Scientist: The target is a DUF7344 domain-containing protein from Halovivax, possibly just one domain of it: MPETVVDGDGSTVWRLLGEPRRHHVLRHLDDTGETTTADLSRAITEYCDGDDEQVRLALRHVDVPKLADADVLEYDPERDRIEPTPRVETLCAVLDAVDERLE

The starting nanobody, numbered sequentially like the target, is: QVQLVESGGRLVQTGGSLRLSCAASGDISGISDMGWFRQAPGKEREFVAAITVKDGYTYYADSVAGRFTISRDNAKNTVALQMNSLKPEDTAIYYCAAVKGSRALEDADYWGQGTQVTVSS

The predicted pose of the binder on its target:
Amino acid sequence: MPETVVDGDGSTVWRLLGEPRRHHVLRHLDDTGETTTADLSRAITEYCDGDDEQVRLALRHVDVPKLADADVLEYDPERDRIEPTPRVETLCAVLDAVDERLE
Amino acid sequence: QVQLVESGGRLVQTGGSLRLSCAASGDISGISDMGWFRQAPGKEREFVAAITVKDGYTYYADSVAGRFTISRDNAKNTVALQMNSLKPEDTAIYYCAAVKGSRALEDADYWGQGTQVTVSS
Repeated sequence: MPETVVDGDGSTVWRLLGEPRRHHVLRHLDDTGETTTADLSRAITEYCDGDDEQVRLALRHVDVPKLADADVLEYDPERDRIEPTPRVETLCAVLDAVDERLE
Repeated sequence: QVQLVESGGRLVQTGGSLRLSCAASGDISGISDMGWFRQAPGKEREFVAAITVKDGYTYYADSVAGRFTISRDNAKNTVALQMNSLKPEDTAIYYCAAVKGSRALEDADYWGQGTQVTVSS
């Protein structure tokens, strides 16, 4: 099979945005920039099911890896450091457009 | 130098139950989280469940929440996955994973060899 480029295509974007928790992740990164999984968890837990530790587990083991694989953020596990890339702004613009249509 | 050994995978019927076990040995100090992933033929490996070693907090993939329970036996350094209400789409090789520090389980340094679960109609 020829290698396919899956990162950055439309279906990748919709898989990323299909989880509401990731919307809050993107908004927080757009607002604040660099963060940690602990700080990110505390910032978004009120919008999520579960307590802070469950949200932190979801971020570390599901959301951060998926977003990193799609070059939306860079993650340094040695420092627990999350850095947004310019794709955060792009994805937030998509979310804004969707929200405007649904209001 | 952590060795993970899964056991318990077998053929079960739809609606059935199965318990998987993962034993950790070797230099297990510093393991922070353990968990389960699964991979069906022709599909990407997907997250199933995670548990923190210190405090026992758990997290589940939406596809298994309410049906699967991850637990830890402190005395034996084992993690178990109780799987209830099994469906054909749960058919996969199930892998145990472990990490130290803040590392994500998807990128774990330590993986088991896998145990096959097959759910028939």

Nothing here has been measured; all structures and effects on binding are a model's predictions.

Round one is Y57S+S102N+L105S. The binder's Y57 rests against target E53, while S102 and L105 make backbone hydrogen bonds to target Y75 and H61, with L105 also packing against H61. Does it bind better with these substitutions?

Colleague: No, it is predicted to bind far worse, with no reliable placement on the target. Shrinking two large side chains may remove needed packing, but no single substitution can be blamed. The starting design remains our reference.

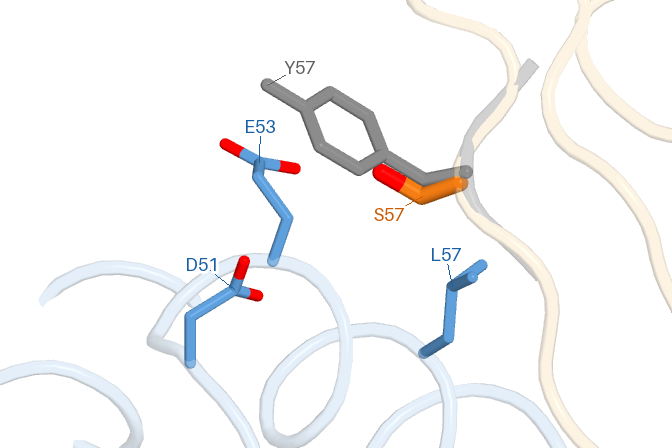
Y57S near target D51, E53 and L57, overlaid on the earlier pose, with the old side chain gray, the new one orange and target residues blue. The close-ups each come from a single predicted structure, whose polar contacts are dashed; the description keeps to bonds found in a majority of the models.

Scientist: In CDR3, A104 only grazes target R60, H61 and P65, beside L105 on H61. Does A104T+L105H make a better or worse binder?

Colleague: A much worse one, by prediction, and its position becomes uncertain. Threonine might crowd the loop, or histidine might replace leucine's nonpolar surface poorly.

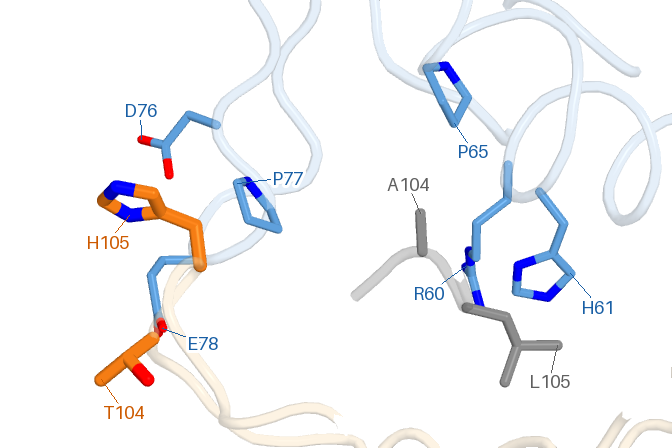
A104T+L105H overlaid on the earlier pose, near target R60, H61 and P65.

Scientist: Take S102N alone, where the serine's backbone bonds to target Y75. Does it gain or lose affinity?

Colleague: It gains predicted affinity and becomes the reference. Asparagine keeps that bond, adds hydrogen bonds to target R60 and the P77 backbone, and packs against R60, P77 and D80. The binder's R103 now meets P77 too. The longer amide, able to donate and accept hydrogen bonds, probably reaches partners that serine cannot.

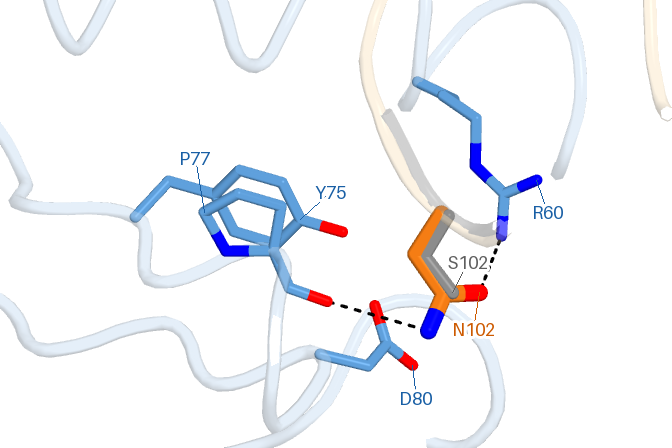
S102N with target R60, Y75, P77 and D80.

Scientist: Y57N+N102I+L105T alters that asparagine, along with the tyrosine on target E53 and the leucine on target H61. Does binding get worse or better?

Colleague: Much worse, the model suggests, and no convincing complex forms. Isoleucine cannot make the amide's hydrogen bonds and both other side chains shrink, so several losses may combine.

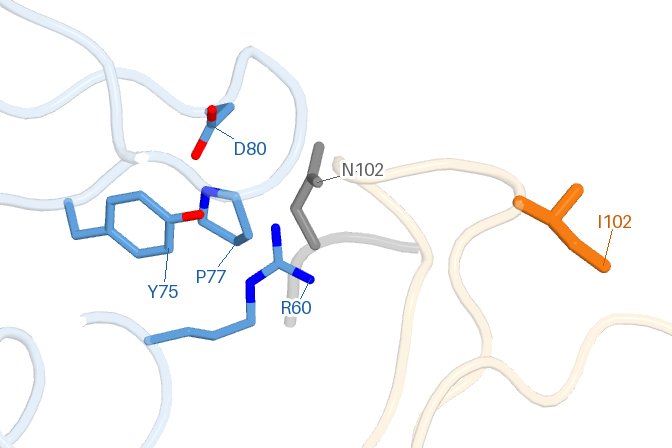
N102I overlaid on the earlier pose, near target R60, Y75, P77 and D80.

Scientist: T58 in CDR2 just brushes target Q54 and L57. What's T58P likely to do?

Colleague: Likely diminish binding, according to the prediction. Position 58 gains a backbone hydrogen bond to Q54, so the contacts don't explain the decline.

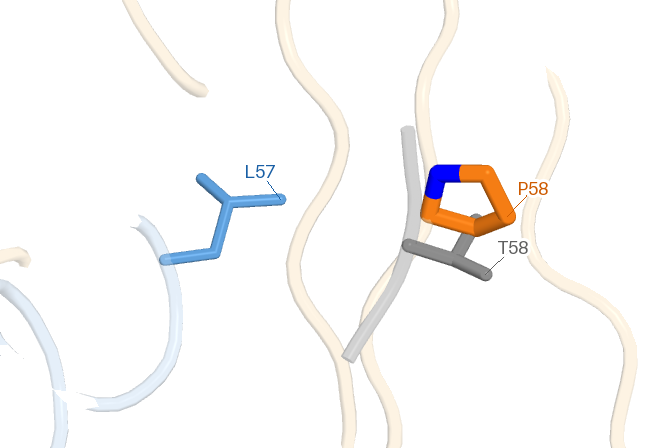
T58P beside target L57.

Scientist: Back to N102, nestled among target R60, Y75, P77 and D80. Does the nanobody bind better with N102T?

Colleague: No, modelled binding is worse. Threonine keeps the bonds to Y75 and the P77 backbone, but loses the hydrogen bond to R60 and the packing against P77. A short hydroxyl side chain, like the original serine, seems to offer too little reach.

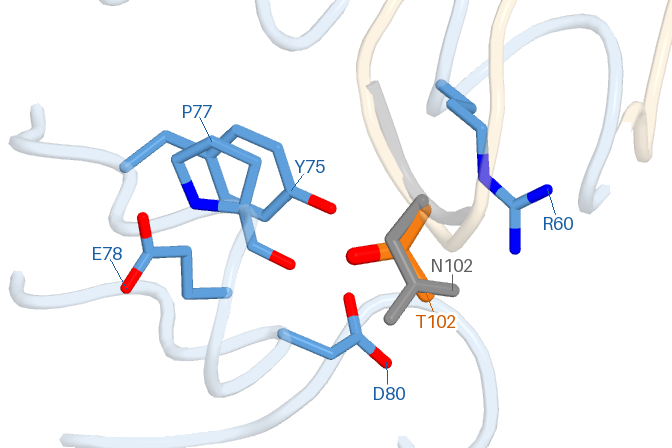
N102T with target R60, Y75, P77, E78 and D80.

Scientist: D33 in CDR1 forms a salt bridge with target R60 and hydrogen-bonds to H61. T58 skims target Q54, and E106 lies on target P65, near the like-charged D69. Is D33S+T58W+E106M a better or worse binder?

Colleague: A worse binder, as computed. Tryptophan packs against Q54, and methionine keeps P65 without the repulsion, but serine gives up both polar contacts. That loss may outweigh the rest, though this round doesn't isolate it.

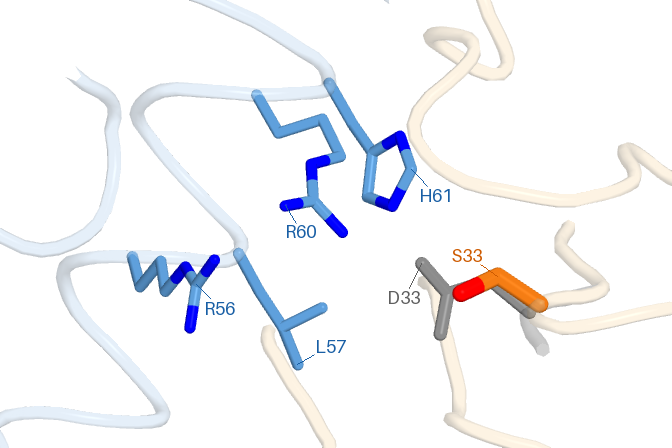
D33S with target R56, L57, R60 and H61.

Scientist: L105I+E106Q changes the binder's neighbors on target H61 and P65. Is affinity gained or lost?

Colleague: Predicted affinity drops sharply, with no dependable binding arrangement. Glutamine should ease the repulsion from target D69, so I suspect isoleucine's branching next to the backbone, but either could be responsible.

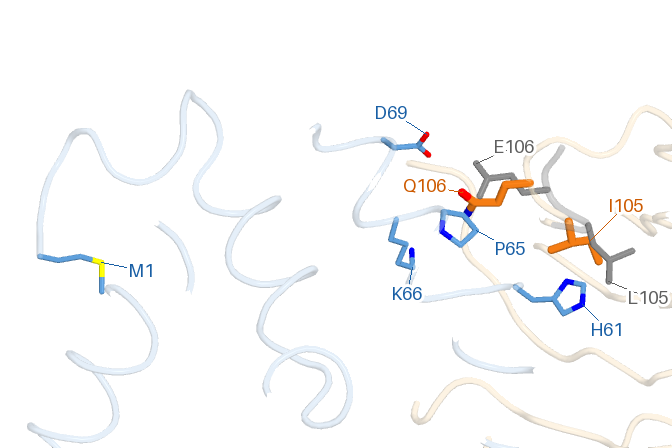
L105I+E106Q near target H61, P65, K66 and D69.

Scientist: Y57N+A104D replaces the ring against target E53 and the alanine lightly touching target R60, H61 and P65. Worse or better?

Colleague: Far worse in the prediction, which finds no settled pose. Losing aromatic packing could hurt, as could placing a charge in a partly nonpolar spot.

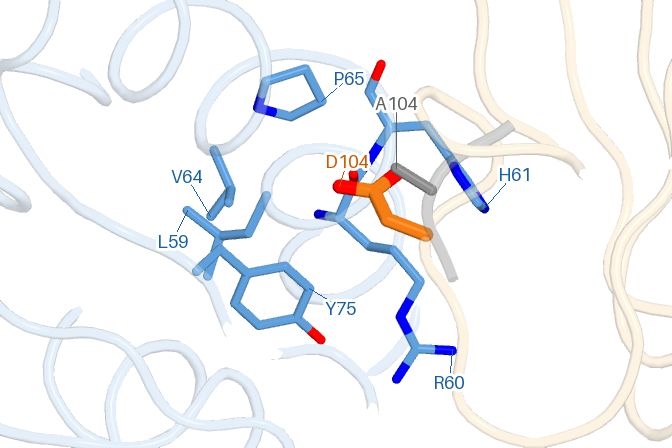
A104D overlaid on the earlier pose, near target R60, H61, V64, P65 and Y75.

Scientist: T52 in CDR2 packs against target L57, and R103 in CDR3 against target P77. What's T52S+R103Y likely to do?

Colleague: It is expected to enhance binding, and both substitutions enter the reference. Tyrosine keeps P77 and adds a hydrogen bond to target E78, while serine only skims target R56 and L57. The binder's D55 also ends up near the like-charged target E53. Aromatic rings pack well against proline, making tyrosine a plausible contributor, but the two aren't separated.

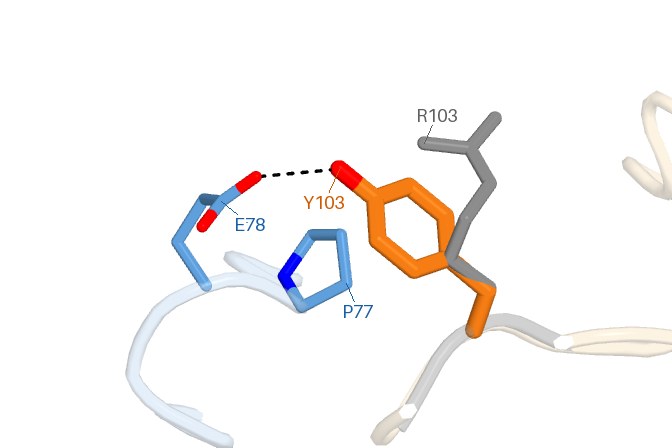
R103Y with target P77 and E78.

Scientist: A104 now packs against target R60. Does the nanobody bind better with A104P?

Colleague: No, predicted binding is about the same, so the reference keeps alanine. Proline packs against target P65 and Y75 instead, apparently an even trade.

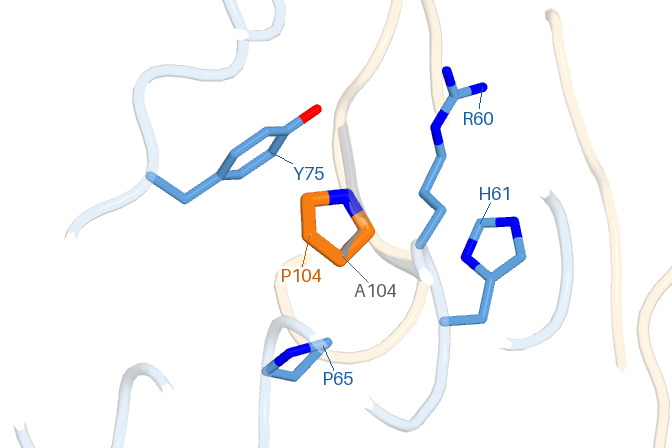
A104P with target R60, H61, P65 and Y75.

Scientist: The binder's D33 and L105 both hydrogen-bond to target H61 and pack against it. Does D33E+L105I make a better or worse binder?

Colleague: A far worse one is predicted, with no trustworthy docking. Charge and hydrophobicity are conserved, so side-chain length or branching around H61 may matter.

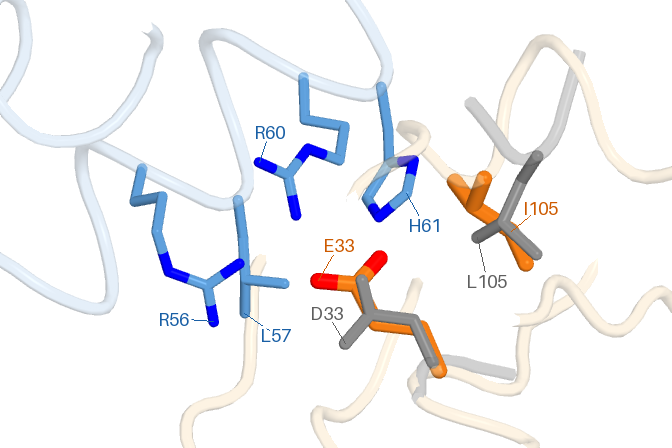
D33E+L105I overlaid on the earlier pose, near target R56, L57, R60 and H61.

Scientist: Y59 in CDR2 hydrogen-bonds to target R21 and covers L57, A58 and V62, while L105 holds target H61. Does Y59E+L105M gain or lose affinity?

Colleague: It loses a great deal of computed affinity, and the pose is doubtful. Glutamate could in principle pair with R21, but would cover that nonpolar patch poorly. Methionine may contribute too.

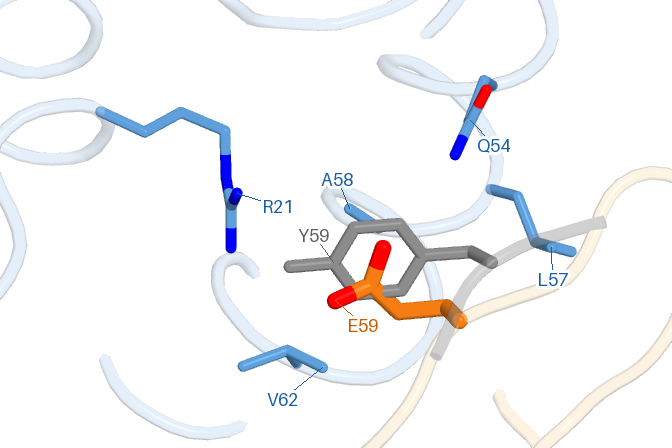
Y59E with target R21, Q54, L57, A58 and V62.

Scientist: And Y59R alone, replacing the same ring on that patch: worse or better?

Colleague: Much worse, the model says, again without a credible placement. Arginine removes the ring and would bring positive charge toward target R21. Both charged replacements fit the idea that this site prefers a neutral aromatic.

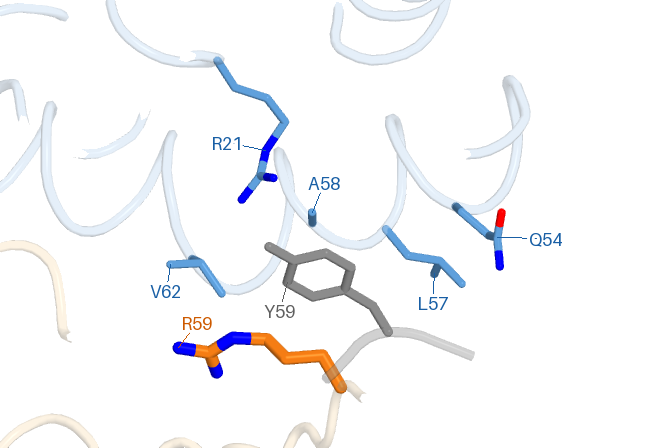
Y59R with target R21, Q54, L57, A58 and V62.

Scientist: S52 makes only glancing contact with target R56 and L57. What's S52I likely to do?

Colleague: Likely diminish binding greatly, on these predictions. Isoleucine packs against L57, but the binder's Y57 loses contact with target D51. Serine and threonine both fit here, so the extra bulk may displace neighbors.

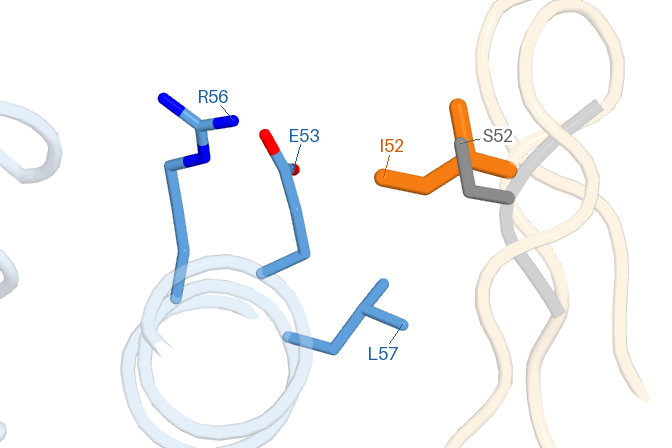
S52I with target E53, R56 and L57.

Scientist: I28 in CDR1 has no lasting target contact, A104 rests on target R60, and E106 lies on target P65 near D69. Does the nanobody bind better with I28T+A104P+E106P?

Colleague: Yes, it is predicted to bind better, and all three join the reference. T28 still makes no steady contact, P104 packs against target P65 and Y75, and P106 against H61 and P65. Since A104P alone is neutral, removing the repulsion and stiffening the loop at 106 is a plausible explanation, though not isolated.

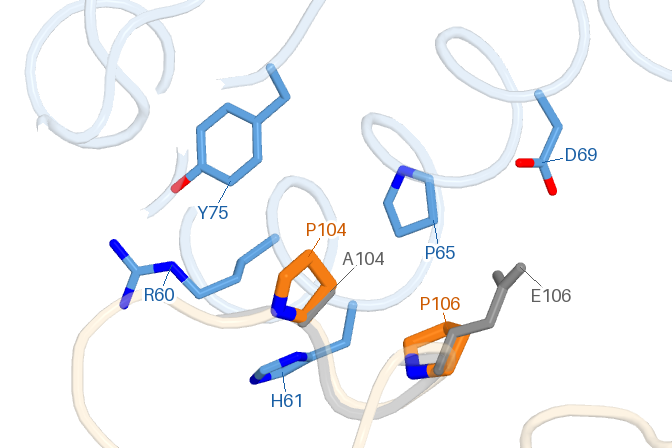
A104P+E106P with target R60, H61, P65, D69 and Y75.

Scientist: G101 grazes target R60, and P104 sits against target P65 and Y75. Is G101S+P104V a better or worse binder?

Colleague: A much worse binder by prediction, with no secure position. The loop may need a backbone shape that glycine permits, or valine may fit poorly.

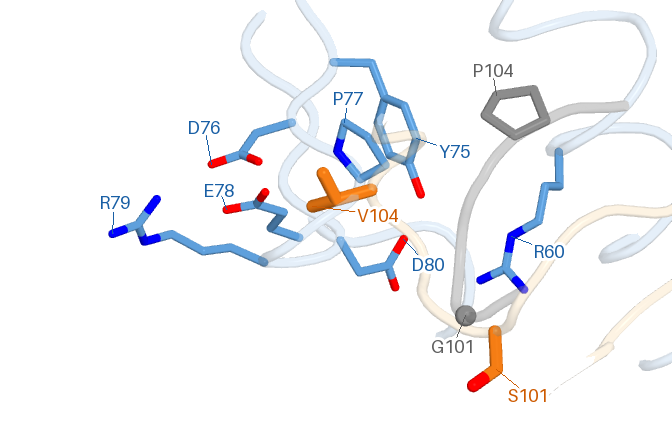
G101S+P104V overlaid on the earlier pose, near target R60, Y75, P77 and D80.

Scientist: Which design is best overall?

Colleague: The one carrying I28T+T52S+S102N+R103Y+A104P+E106P, which has a confidently modelled interface and is predicted to bind far better than the start: QVQLVESGGRLVQTGGSLRLSCAASGDTSGISDMGWFRQAPGKEREFVAAISVKDGYTYYADSVAGRFTISRDNAKNTVALQMNSLKPEDTAIYYCAAVKGNYPLPDADYWGQGTQVTVSS

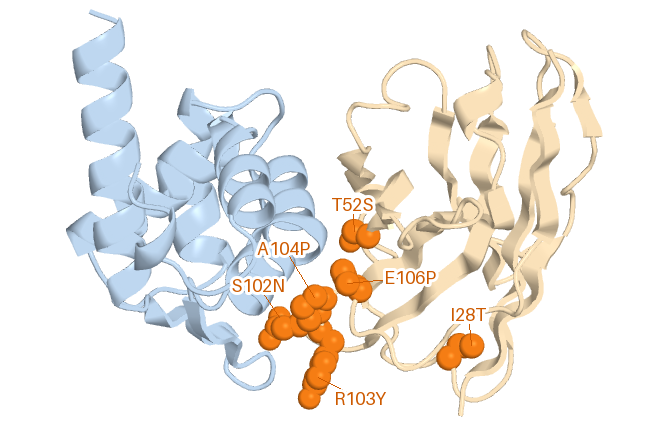
The final complex, with the target pale blue, the binder pale orange and side chains that differ from the start as orange spheres.

Scientist: What does this target want from a binder?

Colleague: The predictions favor asparagine at binder position 102, bonding to target R60, Y75 and P77, and tyrosine at 59, reaching target R21 across the nonpolar L57, A58 and V62. The favored design surrounds target H61 with binder D33 and L105, and lays binder Y57 against target D51 and E53, though those three are only ever changed alongside others. It also has tyrosine at 103 on target P77, and prolines at 104 and 106 around target P65, with no acidic residue at 106.

On the binder, the predictions argue against charge at 59, bulk at 52, proline at 58 and shorter side chains at 102. Be wary of replacing L105 as well: every combination that does so is predicted to bind far worse.